Client: A binder to this site on the flagellar protein FliT, from Comamonadaceae, faces helices that mix greasy side chains with charged ones. How does it cover the first kind without stranding the second?

The target sequence is: MSQILIDYYKAIEDSSHKMLEAAKVEDWDGVVRYEGACAVLIEQLRHKARAEKLSPEHRSEKTRIMQRILRNDAQIRCLAEPWLEQFDSQFAGQPQLLH

The starting antibody Fv is: VH: EVQLVQSGAEVKKPGESLKISCKGSGYLLSLYVIAWVRQMPGKGLEWMGMIRFYNVRIRYSPSFQGQVTISADKSITTAYLQWSSLKASDTAMYYCARILIFRGNTFPYWGQGTLVTVSS VL: DIVMTQTPLSSPVTLGQPASISCRSSQSLVTSNGYTLLSWLQQRPGQPPRLLIYKVSDRFSGVPDRFSGSGAGTDFTLKISRVEAEDVGVYYCMQIQQTPLTFGGGTKVEIK

The predicted pose of the binder on its target:
């Protein structure tokens, strides 16, 4: 194999970390750019994972990487939380339509 | 680096259906909101509606409610705008734009536009 | 609906001279959090709109400092300190305080 599956997880984590750091300094271009990089890598990983399985020795490492990615996502969400609550109230204010 | 890619220009006749797309590259679906904006030839911008991908919640402009359908496919991060029966008055440029829900709710990123021409 | 009214409709300017565009909202754009949700967009000929200014006065990443925004309450202004050839286009204010989201009618900036 030209590239091991765990390396995709590591690359995704790197982009996730850069996305969090961009959010902390209000670099919204950076947030979207690294979010896009994560999406590309996830798609490549899905494709590779059809043809091969993650080795047993890497399963613990994958789990730790995924946990760190989820923590980064939670922190980014917390940075946006005041805007999310206000924006969601605008959606909630739309009249309910019966079909 | 392309952030929002819209489907290509369309030439249609009145009465035909149409579905146009806006493919984004998003990871945080909870923050992913796409708006559709119409620009009639030589005119200004009109917000048509928006969709939040996380919970598939849609808000239409009253002017467009019942005129179009907004939808999404979260698995490919794609929003859609569709008409069941086009009219000549639907001839316009249609943009998708991402609302970035951070400290001010901004429209920083726009698709390239999809020109829809409806003529008899 | 919040109505956004822009003046002037057209602003021909001499290269290197300032331009000023006014936007008035029919009601306050201030959120319960104290932010004012007024943005300015630029649309160059043949291109999609581009964000310039958000929250009245905050320049978006990559926007030159010759663009500045100001205002309070319902009256807002976009200024270009020295107009360059690349600034030709139509400028829109927009509000995202409440749905329906609304735009001003646009102001065409052109070199005379």
């Amino acid at each position: 194999m030209s590239q091991i599956l765990i390396d995709y997880y590591k690359a995704i984590e790197d982009s996730s970390h850069k996305m969090l750091e961009a959010a902390k300094v209000e670099d919204w271009d950076g947030v979207v750019r690294y979010e896009g990089a994560c999406a590309v890598l996830i798609e490549q990983l899905r494709h590779k994972a059809r043809a091969e399985k993650l080795s047993p020795e890497h399963r613990s490492e994958k789990t730790r990487i995924m946990q760190r990615i989820l923590r980064n996502d939670a922190q980014i969400r917390c940075l946006a939380e005041p805007w999310l609550e206000q924006f969601d109230s605008q959606f909630a204010g739309q009249p309910q339509l019966l079909h | 680096e392309v952030q929002l890619v819209q489907s290509g220009a369309e030439v249609k006749k009145p009465g035909e259906s149409l579905k146009i797309s806006c493919k984004g590259s998003g990871y945080l679906l909870s923050l992913y909101v796409i708006a559709w904006v119409r620009q009639m030839p030589g005119k200004g911008l009109e917000w048509m509606g928006m969709i939040r991908f996380y919970n598939v919640r849609i808000r239409y402009s009253p002017s467009f409610q019942g005129q179009v359908t907004i939808s999404a496919d979260k698995s490919i991060t794609t929003a859609y705008l569709q008409w069941s029966s086009l009219k000549a008055s639907d001839t316009a440029m249609y943009y998708c734009a991402r609302i970035l829900i951070f400290r001010g709710n901004t429209f920083p990123y726009w698709g390239q536009g999809t020109l829809v021409t409806v003529s008899s | 609906d919040i109505v956004m009214t822009q003046t002037p409709l057209s602003s021909p300017v001499t290269l290197g001279q300032p331009a000023s565009i006014s936007c008035r909202s029919s009601q306050s754009l201030v959120t319960s959090n104290g932010y004012t949700l007024l943005s300015w967009l630029q649309q160059r000929p043949g291109q999609p709109p581009r964000l310039l200014i958000y929250k009245v006065s905050d320049r978006f990443s990559g926007v030159p400092d010759r663009f500045s925004g100001s205002g309070a309450g319902t009256d807002f202004t976009l200024k270009i300190s020295r107009v360059e050839a690349e600034d030709v286009g139509v400028y829109y204010c927009m509000q995202i305080q409440q749905t329906p989201l609304t735009f001003g009618g646009g102001t065409k900036v052109e070199i005379k």

Consultant: We can compare variants. All structures and binding outcomes here are computed predictions, with no assay behind them. Binder residues carry H: or L: for the heavy or light chain, target residues have no prefix, and numbering is sequential along each chain.

Client: Take L:L101Y, in CDR-L3, where leucine makes no lasting target contact.

Consultant: This is expected to be a stronger binder, and it becomes the best design so far. Tyrosine lies against Gln90 and hydrogen-bonds to it, while H:Arg57 and H:Arg59 gain bonds to the target backbone. These additions may share the credit.

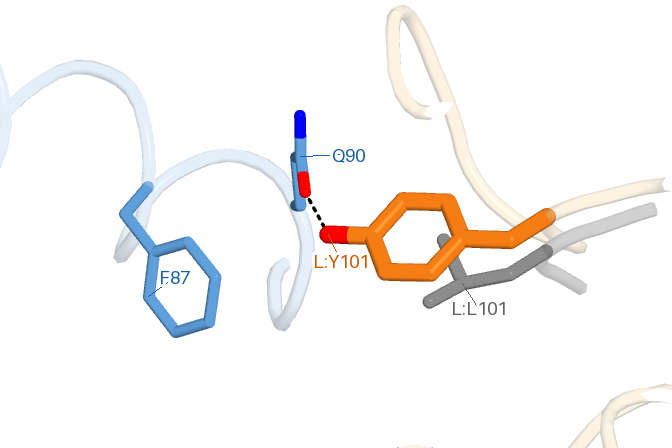
L:L101Y near Phe87 and Gln90, with the old side chain gray, the new one orange and target residues blue. Only one of the repeated predictions is pictured each time, with dashes for its possible hydrogen bonds; the text counts only contacts that most of the models share.

Client: What about H:R52A/H:R57N/H:R103L? The first two arginines touch Phe91, H:Arg52 also pairing with Asp88. H:Arg103 pairs with Glu26 and touches Trp28 and Trp83.

Consultant: Predicted binding is about the same, so the replacements are not kept. Both salt bridges go, but contact with Phe91 and Trp28 survives, and a new hydrogen bond from H:Tyr54 to Asp88 may compensate.

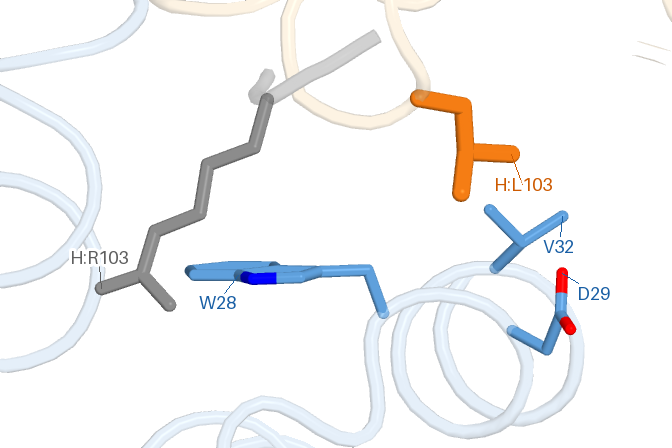
H:R103L near Trp28, Asp29 and Val32, with the old binder overlaid on the new pose.

Client: And H:F102I/L:I96S? The CDR-H3 phenylalanine sits among Trp28, Val31, Ile76 and Ala80, while the CDR-L3 isoleucine grazes Gln90.

Consultant: A stronger binder is expected, and both replacements carry forward. H:Ile102 meets Trp28, Ala80 and Trp83, and L:Ser96 bonds to Gln90 through its backbone. Either could improve the fit.

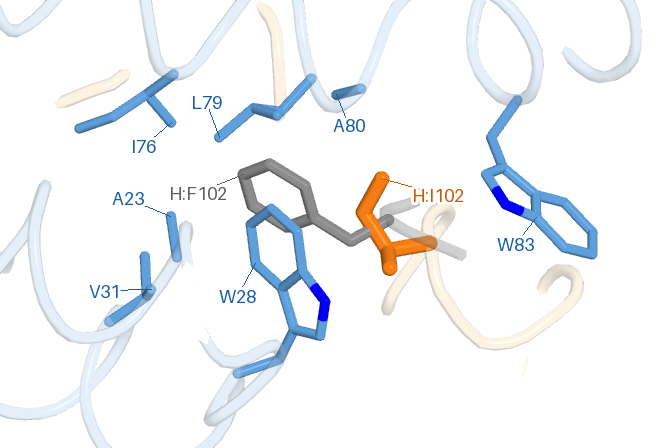
H:F102I among Trp28, Val31, Ile76, Ala80 and Trp83.

Client: How does H:Y27D/H:R103K fare? In CDR-H1, H:Tyr27 nestles against Met19, Cys38 and Ile42 and hydrogen-bonds to Glu35 and Asp73. H:Arg103 now pairs with Asp29.

Consultant: It is expected to be a far weaker binder. Lysine keeps the salt bridge, so suspicion falls on aspartate, which gives up the ring's contacts and puts a negative charge beside Glu35.

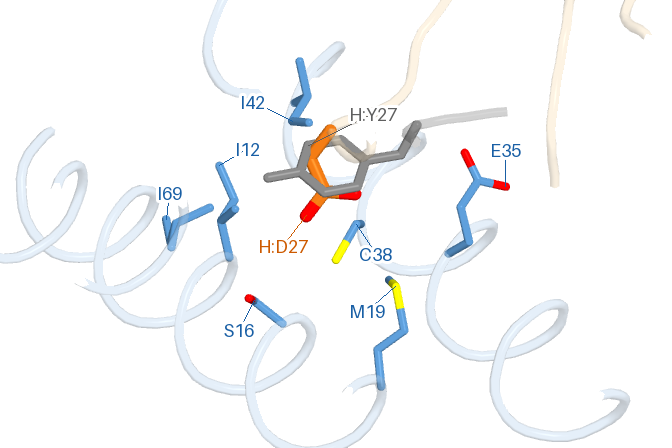
H:Y27D near Met19, Glu35, Cys38 and Ile42.

Client: H:Y27L/H:I101M changes that tyrosine along with the CDR-H3 isoleucine touching Trp83, Leu84 and Phe87. What happens?

Consultant: The prediction is again a much weaker binder. Leucine retains Cys38 and Ile42 but loses Met19 and Asp73, and methionine loses Trp83. Greasiness alone seems insufficient without the matching shape.

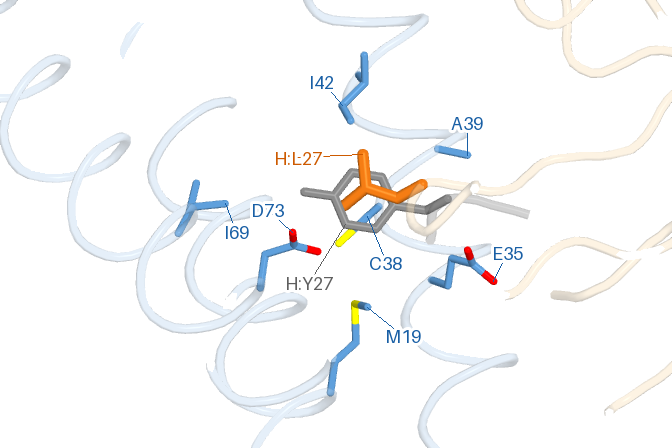
H:Y27L near Met19, Cys38, Ile42 and Asp73.

Client: Consider L:S61Y/L:S96N. L:Ser61, in CDR-L2, brushes Asp29, and L:Ser96 has its backbone bond to Gln90.

Consultant: That variant is expected to be a weaker binder. Tyrosine still only brushes Asp29, while asparagine lets go of Gln90, the likelier cost.

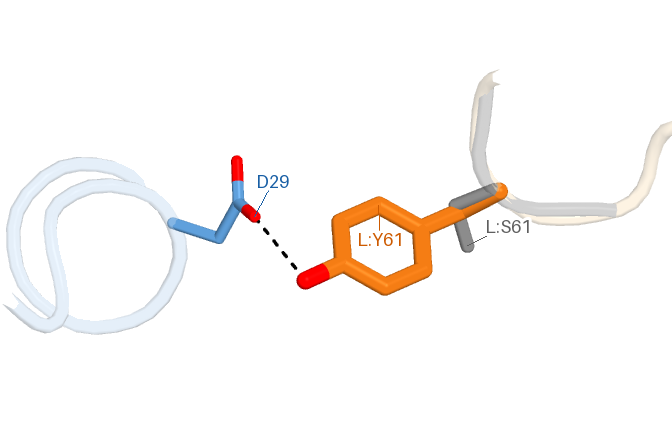
L:S61Y near Asp29, with the old binder overlaid on the new pose.

Client: What of H:R98W/H:I101V in CDR-H3? H:Arg98 forms a salt bridge with Glu35, and H:Ile101 rests on Trp83, Leu84 and Phe87.

Consultant: Expect a far weaker binder. Valine keeps those partners, but tryptophan trades the bridge for contact with Val32, and CDR-H1 loses packing against Asp73, Ile76 and Ala80. The bulky ring may be displacing that loop.

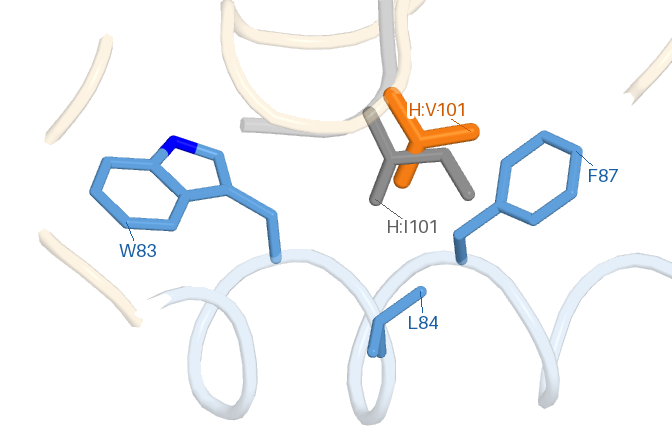
H:I101V beside Trp83, Leu84 and Phe87.

Client: And H:G26N/H:N105S? The CDR-H1 glycine skims Glu35 and Ala39. The CDR-H3 asparagine bonds to Gln86 and touches Phe87.

Consultant: This too is expected to be a much weaker binder. H:Asn26 presses on Glu35, neighboring H:Tyr27 loses its hydrogen bonds, and serine drops the Gln86 bond. Either loop could be responsible.

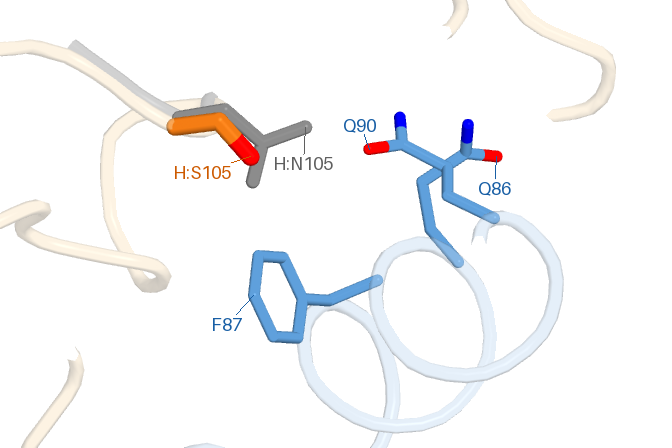
H:N105S near Gln86, Phe87 and Gln90.

Client: H:F107L/H:P108G alters CDR-H3 residues with no steady hold on the target. Does it matter?

Consultant: It is expected to give a stronger binder, which becomes the best design so far. Neither new residue engages the target, so contacts do not explain the gain. Altered loop flexibility is one possibility.

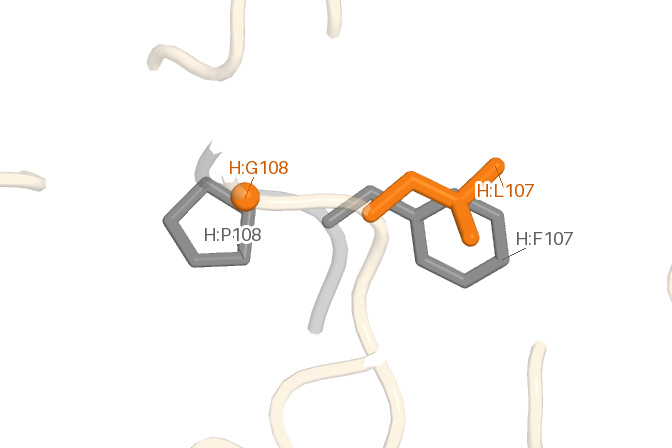
H:F107L/H:P108G, with no target residue close enough to draw.

Client: How about H:Y32T/H:V33A/L:S32G? H:Tyr32 grazes Glu35, H:Val33 touches Phe87, and L:Ser32 has no regular target partner.

Consultant: A weaker binder is predicted. Threonine gains a hydrogen bond to Glu35 and alanine still reaches Phe87, but contacts with Ala80 and Arg46 disappear elsewhere. Smaller side chains may support CDR-H1 less well.

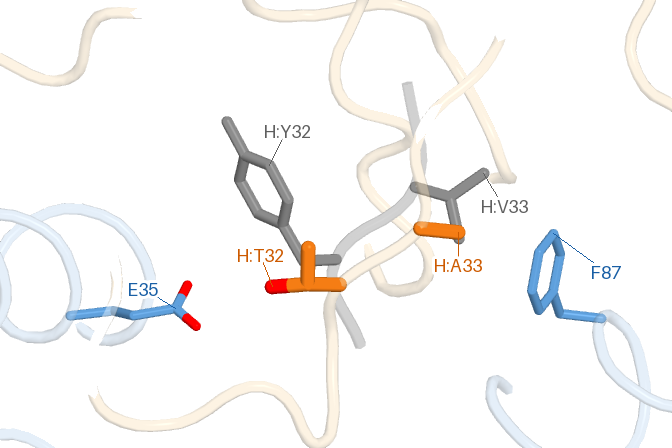
H:Y32T/H:V33A near Glu35 and Phe87.

Client: Then H:L28R/H:I101L? H:Leu28 lies against Met19, Asp73 and Ile76, and H:Ile101 against Trp83, Leu84 and Phe87.

Consultant: The expectation is a far weaker binder. Arginine leaves Met19 and Ile76 and approaches the like-charged Arg77, while H:Leu101 misses Trp83. Lost packing and repulsion both plausibly contribute.

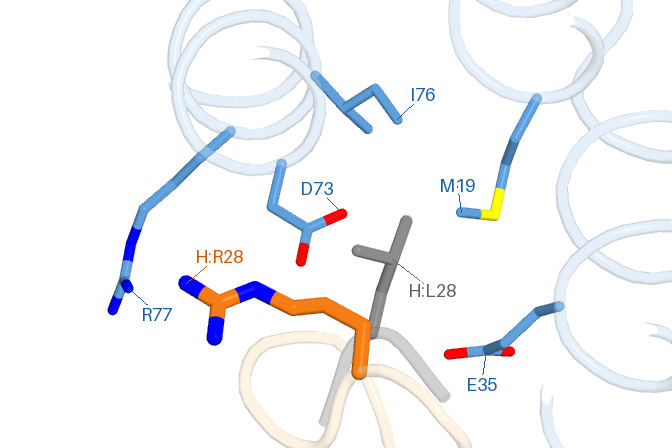
H:L28R near Met19, Asp73, Ile76 and Arg77.

Client: What does H:S30F/H:I102L/H:R103Y do? H:Ser30 scarcely reaches Arg77 and Leu84, H:Ile102 touches Trp28, Ala80 and Trp83, and H:Arg103 now rests on Trp28.

Consultant: It is expected to make a stronger binder, and all three are kept. Phenylalanine covers Ile76, Arg77 and Leu84. Leucine adds a backbone bond to Trp28, and tyrosine packs against and hydrogen-bonds to Trp28 and Asp29. Broader coverage probably helps, though no replacement is isolated.

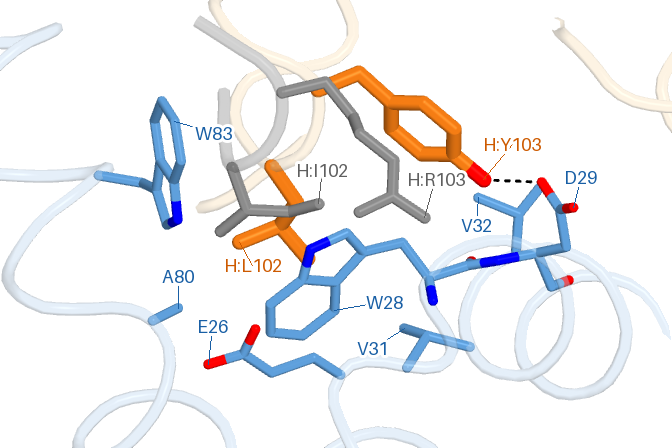
H:I102L/H:R103Y near Trp28, Asp29, Ala80 and Trp83.

Client: And H:G26Y/H:R59W? The glycine skims Glu35 and Ala39. The CDR-H2 arginine touches Phe91 and bonds to Gln94 and the Ala92 backbone.

Consultant: This one is expected to be a weaker binder. Tyrosine finds little to hold, and tryptophan keeps Phe91 and Gln94 but loses the Ala92 bond. That loss, or H:Leu28 slipping off Ile76, may be why.

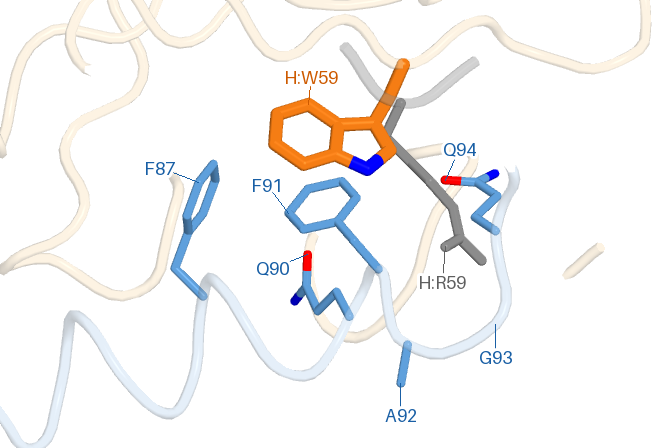
H:R59W near Phe91, Ala92 and Gln94.

Client: Take H:Y27G/H:L28V/L:Y101H. The heavy-chain pair covers Met19, Cys38, Ile42, Asp73 and Ile76, and L:Tyr101 bonds to Gln90.

Consultant: A much weaker binder is expected. Histidine preserves the Gln90 bond, but glycine makes no lasting contact and valine touches only Glu35. Uncovering the patch around Met19 is the likely cause.

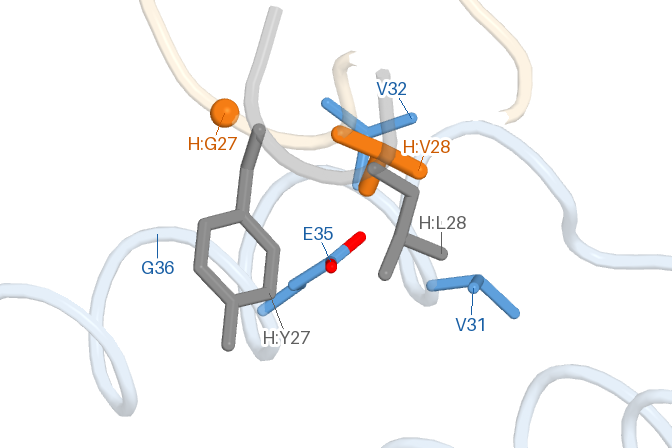
H:Y27G/H:L28V near Val31, Val32 and Glu35, with the old binder overlaid on the new pose.

Client: What about H:Y103F alone? That tyrosine touches and hydrogen-bonds to Trp28 and Asp29.

Consultant: Expected binding is essentially unchanged, and tyrosine stays. Phenylalanine keeps the packing without the hydrogen bonds, suggesting that the hydroxyl adds little.

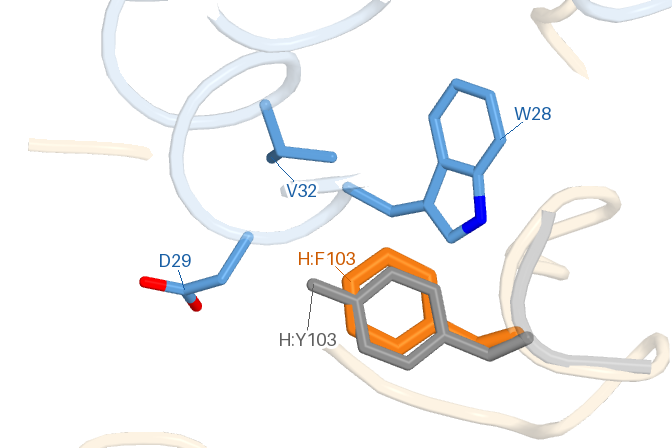
H:Y103F beside Trp28, Asp29 and Val32.

Client: How does H:L31I/H:R59H/L:Y101F compare? H:Leu31 touches Leu84, H:Arg59 holds Phe91, Ala92 and Gln94, and L:Tyr101 holds Gln90.

Consultant: It is predicted to be a far weaker binder. Isoleucine keeps Leu84, but histidine and phenylalanine touch only Phe91, and H:Leu28 loses Asp73 and Ile76. The lost hydrogen bonds and packing may add up.

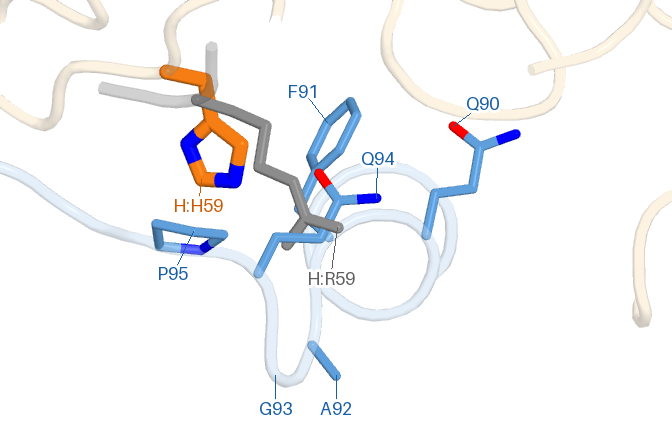
H:R59H near Phe91, Ala92 and Gln94.

Client: And H:R98K/L:Y101T, at the salt bridge to Glu35 and the hydrogen bond to Gln90?

Consultant: A comparable binder is expected, so neither is adopted. Lysine only grazes Glu35, and threonine has no lasting contact. Both original interactions appear dispensable here, perhaps because H:Leu28 gains packing against Glu35 and L:Thr99 against Gln90.

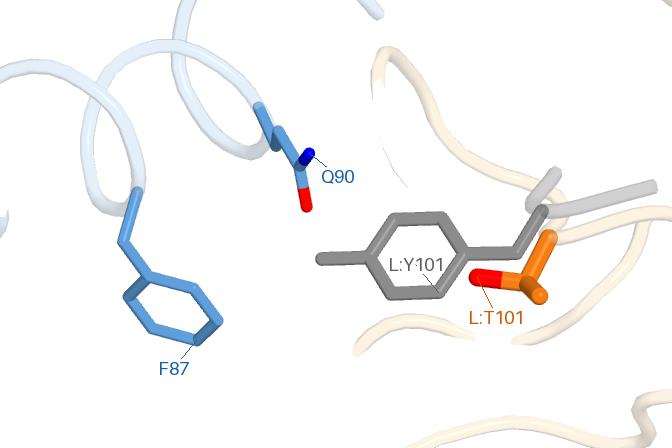
L:Y101T near Phe87 and Gln90.

Client: Which design ranks highest overall?

Consultant: The one carrying H:S30F/H:F102L/H:R103Y/H:F107L/H:P108G and L:I96S/L:L101Y. It is expected to be a far stronger binder than the start, and its interface is confidently modelled.

Its sequence is: VH: EVQLVQSGAEVKKPGESLKISCKGSGYLLFLYVIAWVRQMPGKGLEWMGMIRFYNVRIRYSPSFQGQVTISADKSITTAYLQWSSLKASDTAMYYCARILILYGNTLGYWGQGTLVTVSS VL: DIVMTQTPLSSPVTLGQPASISCRSSQSLVTSNGYTLLSWLQQRPGQPPRLLIYKVSDRFSGVPDRFSGSGAGTDFTLKISRVEAEDVGVYYCMQSQQTPYTFGGGTKVEIK

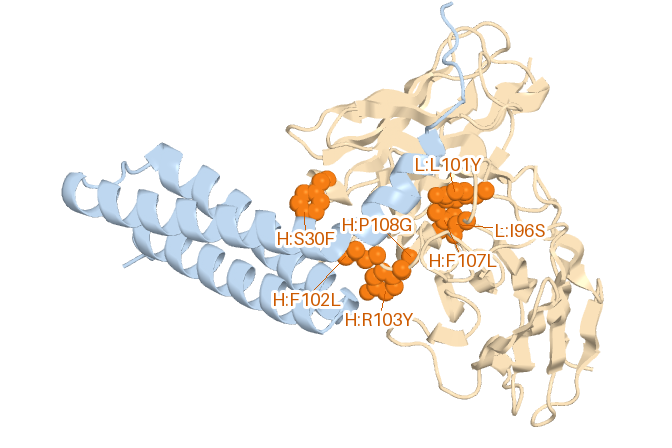
The final complex, with the target pale blue, the binder pale orange and side chains that differ from the start as orange spheres.

Client: So what does this target want?

Consultant: The predictions favor closely fitted hydrophobic side chains with polar contacts alongside. In CDR-H1, that means H:Tyr27 and H:Leu28 over the Met19 patch, the tyrosine also bonding to Asp73, and H:Phe30 against Ile76 and Leu84. In CDR-H3, they favor H:Ile101 across Trp83, Leu84 and Phe87, an aliphatic residue at H:102 and an aromatic ring at H:103 beside Trp28. H:Arg59, H:Asn105 and L:Ser96 supply hydrogen bonds from Gln86 to Gln94. L:Tyr101 is preferred to leucine, though its bond appears replaceable.

They disfavor charged or smaller residues at H:27 and H:28, larger ones at H:26, and tryptophan at H:98. Most of these replacements come in groups, so the preferences at individual positions remain inferences.